# An antibody Fv against a Peptoniphilus ACT domain-containing protein

Our target is an ACT domain-containing protein from Peptoniphilus: MKAVINIVGKDKVGIVHKSTGLLVKYGINIVDINQTIIDGYFNMIMIVDISKMSGSFDDLIHDYGKLEREIEVKIKVMHEDIFNAMHII

Our starting Fv, with heavy chain (HC) and light chain (LC) each numbered sequentially: VH: QVQLVQSGAEVKKPGASVKVSCKASGYNFTIFKIHWVRQAPGQGLEWMGTINPNKGNTNYAQKFQGRVSMTRDTSTSTVYMELSSLRYEDTAVYYCARYIHSGFFGGGGYLTLFLGYWGQGTLVTVSS VL: QSVLTQPASVSGSPGQSITISCTGTSSEIEDFDAISWYQQHPGKAPKLMIYEVSKRPSGVSSRFSGSKSGNTASLTISGLQAEDEADYYCFSEAKNGRLVFGGGTKLTVL

Folding the sequences together gives this model.
């Protein structure tokens, strides 16, 4: 069971640390990661394995929503099934 | 499509218990919390508590601590809300509901959770 | 008493606009940018009308709009129609992880 996490915003110190810290909190492994900075804008896509996570997907979304507001970036967290359904359509 | 289908109406005497079921379909049951909300006749919506179907852990509103028990059966994708020591004022419609996040609607914005899926409601009447 | 305060009732005539307020406190409400609004007709489950203060789900009429100023969220319904007669609730998470509905507002269309 996988989720996709996308983070976009003005590049600033600590985005990677704070975003991956939430994964550690829930015991979530990163399967793939791609990160770029273009014209001062940070863009990162993580594919993570949530099959053994502690807590719920709702909790993960809630914490990333708080982080999104704290560091003023845009974060999308999508369950693999929702991502696959959107892609097919 | 996500569906939450609840058990039928019940009539109970004061001091009895009631167990309402909520069967979920159309999504991965184990990774989304289920919330229970009740509404007494002519009254507003009142959150009772939440169950995480993954491990069955719960969070109850303080008002219901000691009287409410929420459980799940992952093999049938069903959650249960049991309310014991029923009082006349427990007469209400009981709803199960599930969050969705803002990204599901395809709009940009901050991540938030809101109650987008509701069961049809279960009327529990407490009378002698 | 709910930590989200709404007026008990509002009324308006067909074609008018009305506004329903929802006021909380920063000590109790987790995030005022996450306020949502629900419509409930008698005998029906609540229906999501507005999320994140001002956003509409697909299928909700553009006559419904939302806004926020400080700790007060507002739901505005323009061009009132008879079917808008319902109860309306604001909703948020509290700081202690609890879920909170406002006390509800009965809208009467005269």

All the structures and binding effects here are computed predictions, and none is a measurement.

## The CDR-H3 and CDR-H2 contacts

We begin with histidine in place of HC Tyr99 and tryptophan in place of HC Phe104. The pair is predicted to be strongly deleterious. The tyrosine grazed target Asp58 and the phenylalanine lay against target Ile82. The variant has no reliable pose, and we cannot say which change is responsible.

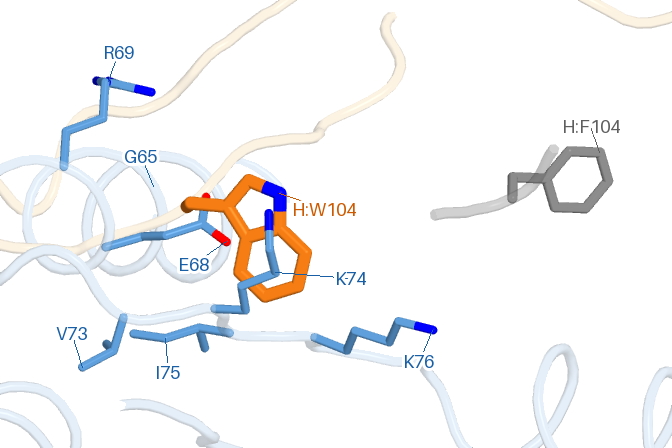
Tryptophan in place of HC Phe104, overlaid on the earlier pose near target Glu68, Arg69 and Lys74, with the old side chain gray, the new one orange and target residues blue. These views use one predicted model apiece and draw its polar contacts as dashes; only those that persist from model to model count as bonds in the text.

Next comes glutamate in place of HC Asn52. Predicted affinity increases, and this becomes our working design. The asparagine only brushed target Gly55 and Ser56, whereas the longer glutamate rests against Gly55. The pose also shifts: HC Asn54 gains a hydrogen bond to the Gly55 backbone, HC Lys33 packs against target Asp58, and HC Leu111 reaches target Lys76. The benefit may owe as much to this resettling as to the glutamate's own contact.

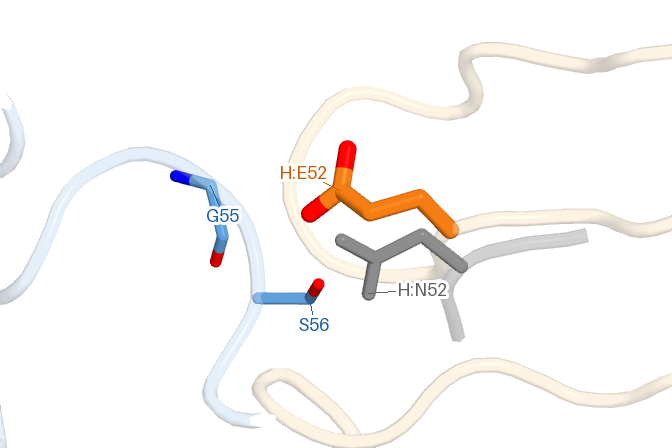
Glutamate in place of HC Asn52, beside target Gly55 and Ser56.

Now take threonine in place of HC Asn54, with methionine in place of LC Glu93. The modelled interface deteriorates sharply. The asparagine hydrogen-bonded to the backbone of target Met53 and Gly55, and the glutamate to target His62. Threonine is shorter and methionine largely nonpolar, so either could explain why no convincing pose remains.

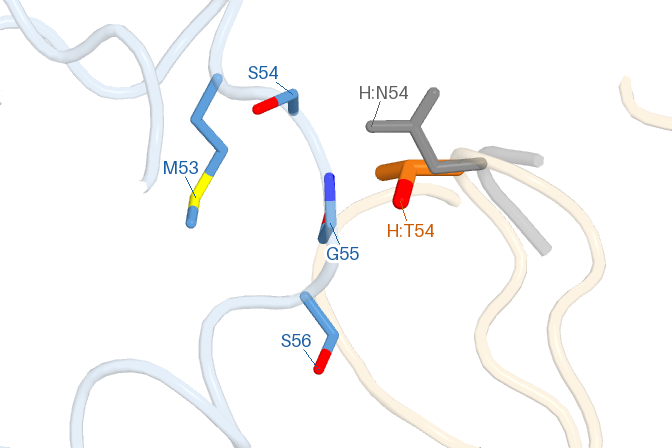
Threonine in place of HC Asn54, overlaid on the earlier pose beside target Met53 to Ser56.

With leucine in place of HC Gly26, phenylalanine in place of HC Tyr27 and valine in place of HC Leu111, the Fv is predicted to bind far worse. The first two positions had little contact, but Leu111 nestled among target Tyr64, Gly65, Ile75, Lys76 and Val77. Valine may be too short for that site, although with three changes and an uncertain pose, that is only a guess.

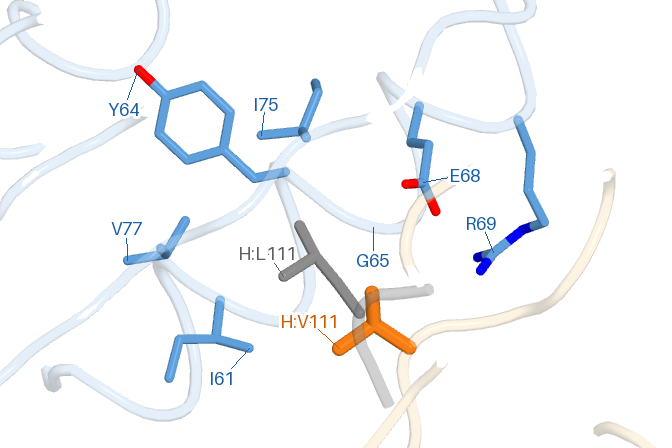
Valine in place of HC Leu111, among target Tyr64, Gly65, Ile75 and Val77.

## Around target Asp59 and Ile61

What about tyrosine in place of HC Lys33? It is predicted to be deleterious. Tyrosine keeps the packing against target Ser56 and Asp58 and the backbone hydrogen bond to Asp58. At target Asp59, however, a salt bridge gives way to packing and a hydrogen bond. The pose shifts too, and HC Asn54 loses both bonds to the target backbone. This acidic stretch of helix seems to prefer a positive partner.

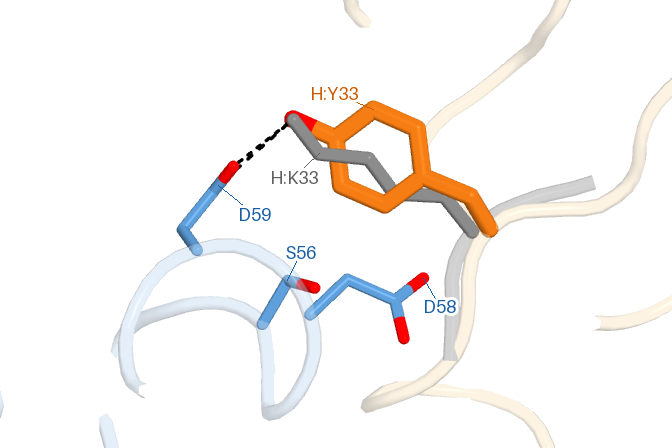
Tyrosine in place of HC Lys33, with target Ser56, Asp58 and Asp59.

Back on the working design, we put isoleucine in place of HC His101 and asparagine in place of HC Gly106. Predicted affinity decreases steeply. The glycine had no lasting contact, while the histidine packed against target Ile61 and hydrogen-bonded to the backbone of target Val77. Isoleucine's side chain cannot make that bond, and losing glycine could also restrict the loop. The model finds no dependable pose to distinguish these explanations.

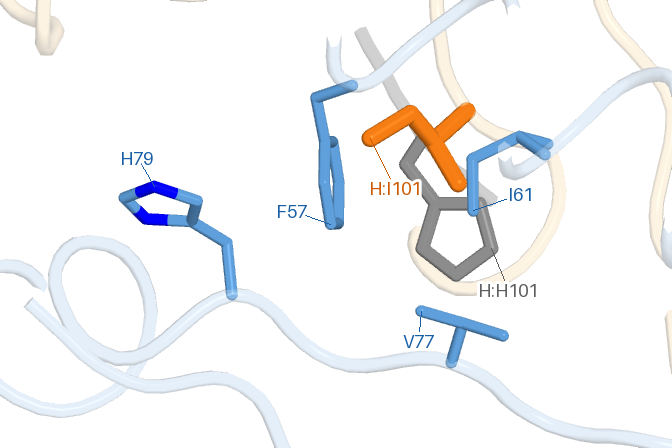
Isoleucine in place of HC His101, near target Phe57, Ile61, Val77 and His79.

Leucine in place of HC Lys33, together with phenylalanine in place of HC His101, is predicted to be highly deleterious. The placement of the Fv becomes uncertain. Neither hydrophobic side chain can supply the salt bridge to target Asp59 or the hydrogen bond to target Val77, so both are suspects.

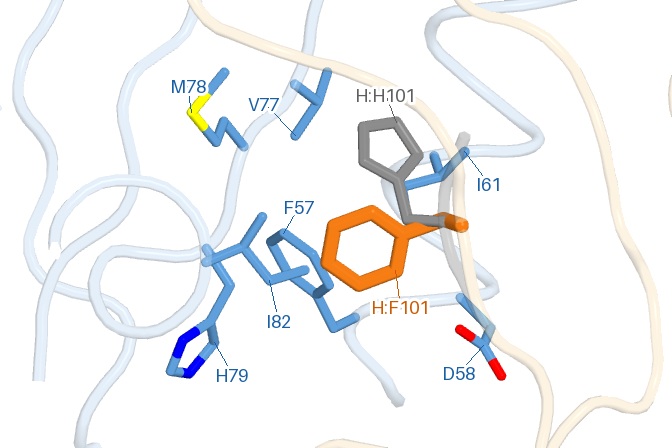
Phenylalanine in place of HC His101, near target Phe57, Ile61 and Val77.

## The target loop around Gly55

Now we put histidine in place of both HC Tyr27 and HC Glu52. This variant is predicted to bind worse. The tyrosine skimmed target Asp81 and the glutamate lay against target Gly55, but neither histidine holds a steady contact. HC Phe32 also lets go of target His79, and HC Leu111 of target Lys76, so the loosening appears to spread.

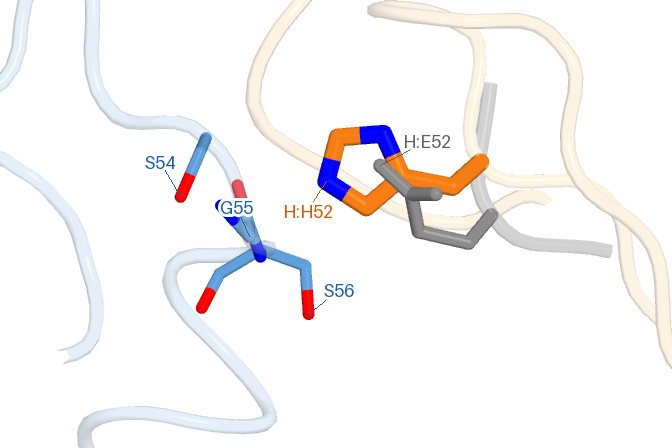
Histidine in place of HC Glu52, beside target Ser54, Gly55 and Ser56.

Here is a single change, aspartate in place of HC Asn54. The modelled interface deteriorates severely, leaving no credible pose. These side chains are nearly the same shape, but asparagine's amide can donate hydrogen bonds to backbone carbonyls, and charged aspartate cannot. We can infer that the bonds to target Met53 and Gly55 need a well-placed donor.

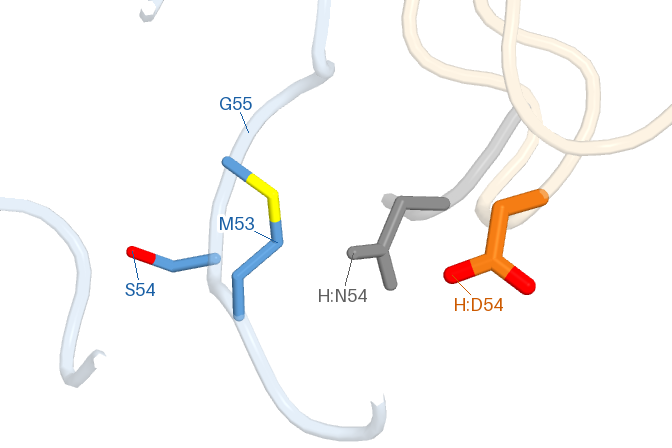
Aspartate in place of HC Asn54, beside target Met53, Ser54 and Gly55.

With valine in place of HC Tyr27 and isoleucine in place of HC Asn54, predicted affinity decreases greatly. No pose is well defined. The tyrosine hardly met target Asp81, so losing the asparagine's hydrogen bonds is the likelier cause, though this pair cannot prove it.

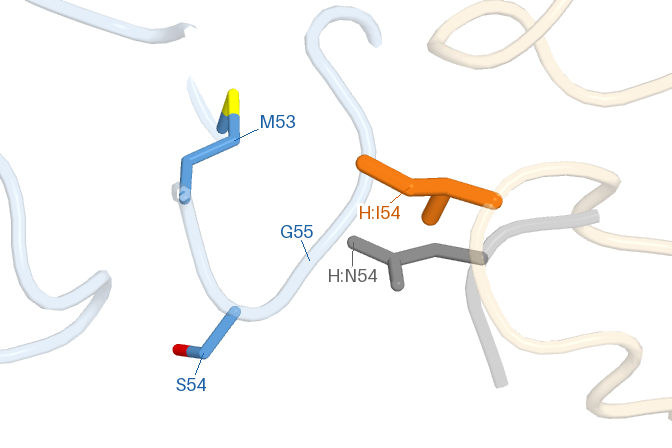
Isoleucine in place of HC Asn54, next to target Met53, Ser54 and Gly55.

## Target Phe57 and its surroundings

Consider tyrosine in place of HC Ile31, glycine in place of HC Phe32 and leucine in place of HC Phe104. Together they are predicted to be very deleterious. Ile31 sat against target Ile50, Met53 and Phe57, Phe32 against target Phe57 and His79, and Phe104 against target Ile82. Adding bulk at one position while removing two rings plausibly spoils the fit, but there is no trustworthy pose to inspect.

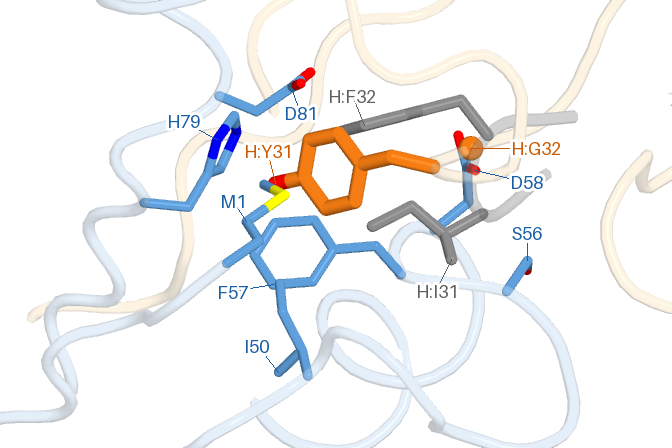
Tyrosine in place of HC Ile31 and glycine in place of HC Phe32, overlaid on the earlier pose near target Ile50, Phe57 and His79.

Next we have glutamine in place of HC Asn54 and valine in place of HC His101. The Fv is predicted to bind much worse, and its pose is unresolved. Glutamine keeps the amide but adds a carbon, perhaps overshooting the backbone of target Met53 and Gly55. Valine has no side-chain donor for target Val77. Either loss might be enough.

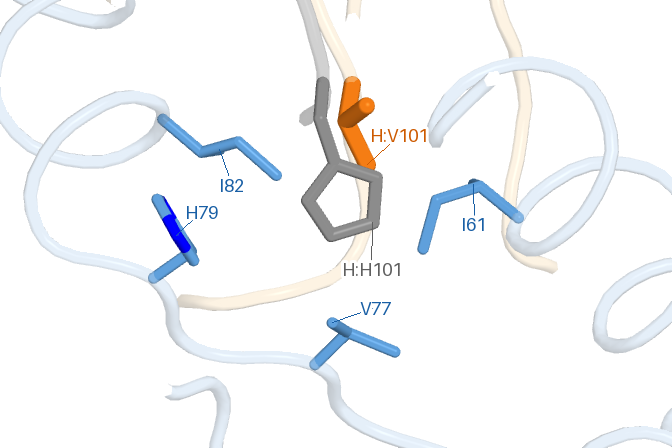
Valine in place of HC His101, near target Ile61, Val77, His79 and Ile82.

With valine in place of HC Ile31 and histidine in place of HC Lys33, the modelled interface deteriorates drastically. Valine offers less surface to target Ile50, Met53 and Phe57, and histidine, short and mostly uncharged, is a poor salt-bridge partner for target Asp59. Lacking a clear pose, we cannot divide the blame.

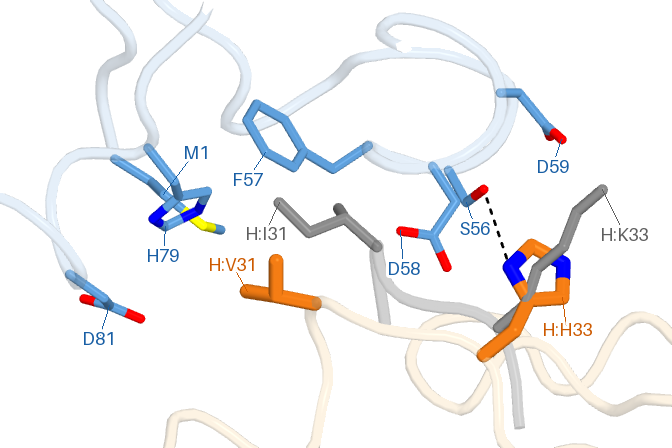
Valine in place of HC Ile31 and histidine in place of HC Lys33, near target Phe57, Asp58 and Asp59.

Now take threonine in place of HC Asn28, leucine in place of HC Ile31 and serine in place of HC Lys55. The combination is predicted to be beneficial, and all three enter the working design. Leucine keeps the packing against target Ile50 and Met53 and the backbone hydrogen bond with target Phe57, though it stops packing against that residue. Position 28 loses a backbone hydrogen bond to target Asp81 and loosens on target Met1. Position 55 gives up its faint touch on target Ser54 and Gly55, and HC Glu52 approaches the like charge of target Asp59. These contacts do not explain the gain.

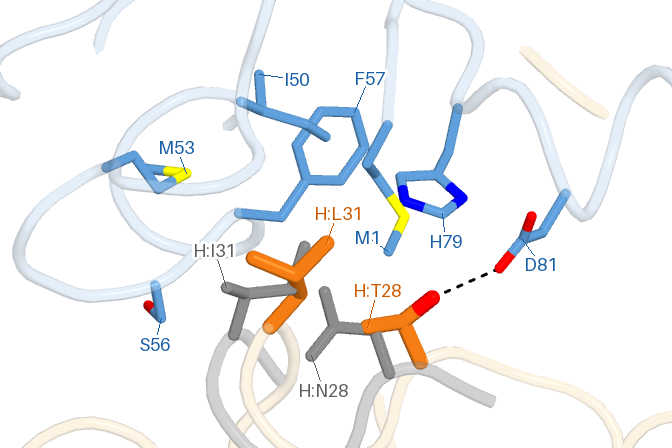
Leucine in place of HC Ile31 and threonine in place of HC Asn28, with target Met1, Ile50, Met53, Phe57 and Asp81.

To that design we add arginine in place of HC Phe32 and aspartate in place of HC Gly109. Predicted affinity increases, and we keep both. Arginine preserves the packing against target Phe57 and adds a salt bridge to target Asp58. Position 109, which only grazed target Glu68, now makes a backbone hydrogen bond to target Lys74. HC Gly108 gains one to target Lys76 and HC Leu111 packs against target Val77, while HC Leu113 leaves Asp58. Better charge pairing and a more closely seated CDR-H3 may both contribute.

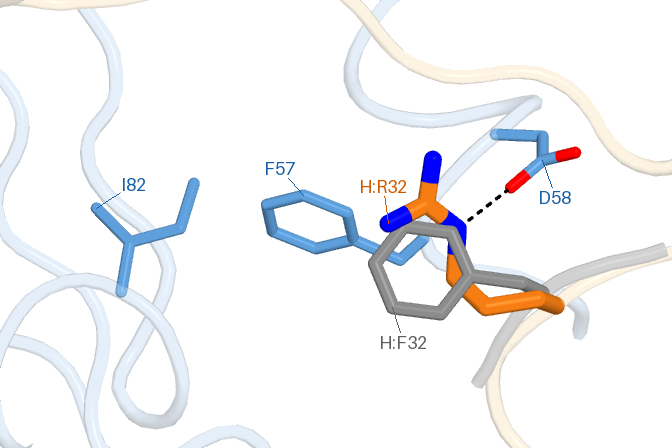
Arginine in place of HC Phe32, with target Phe57, Asp58 and Ile82.

## The whole interface

That brings us to the best design, which carries HC Thr28, Leu31, Arg32, Glu52, Ser55 and Asp109. It has a confidently modelled interface and is predicted to bind far better than the starting Fv.

Its sequence is: VH: QVQLVQSGAEVKKPGASVKVSCKASGYTFTLRKIHWVRQAPGQGLEWMGTIEPNSGNTNYAQKFQGRVSMTRDTSTSTVYMELSSLRYEDTAVYYCARYIHSGFFGGGDYLTLFLGYWGQGTLVTVSS VL: QSVLTQPASVSGSPGQSITISCTGTSSEIEDFDAISWYQQHPGKAPKLMIYEVSKRPSGVSSRFSGSKSGNTASLTISGLQAEDEADYYCFSEAKNGRLVFGGGTKLTVL

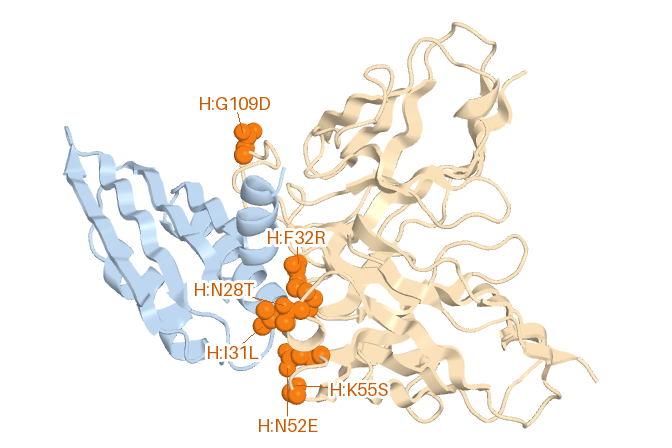
The final complex, with the target pale blue, the binder pale orange and side chains that differ from the start as orange spheres.

So what does this target want? The predictions favor positive side chains at HC 32 and 33, facing target Asp58 and Asp59, and an aliphatic one at HC 31, against target Ile50 and Met53. Along the target's Met53 to Ser56 loop, they favor glutamate at HC 52 and asparagine at HC 54.

In CDR-H3, the favored design sets HC His101 against target Ile61 and Val77, and HC Leu111 between target Tyr64 and Ile75. HC Phe104 and Phe105 cover target Met78, and the HC 108 and 109 backbone bonds to target Lys76 and Lys74. Acidic LC Asp31, Asp33 and Glu93 meet target Arg69 and His62. These positions were changed only in combination or not at all, so their individual weight is uncertain.

Above all, the predictions argue against replacing HC Asn54, even with a close relative, and against removing the charge of HC Lys33. More tentatively, they discourage purely hydrophobic side chains at HC 101.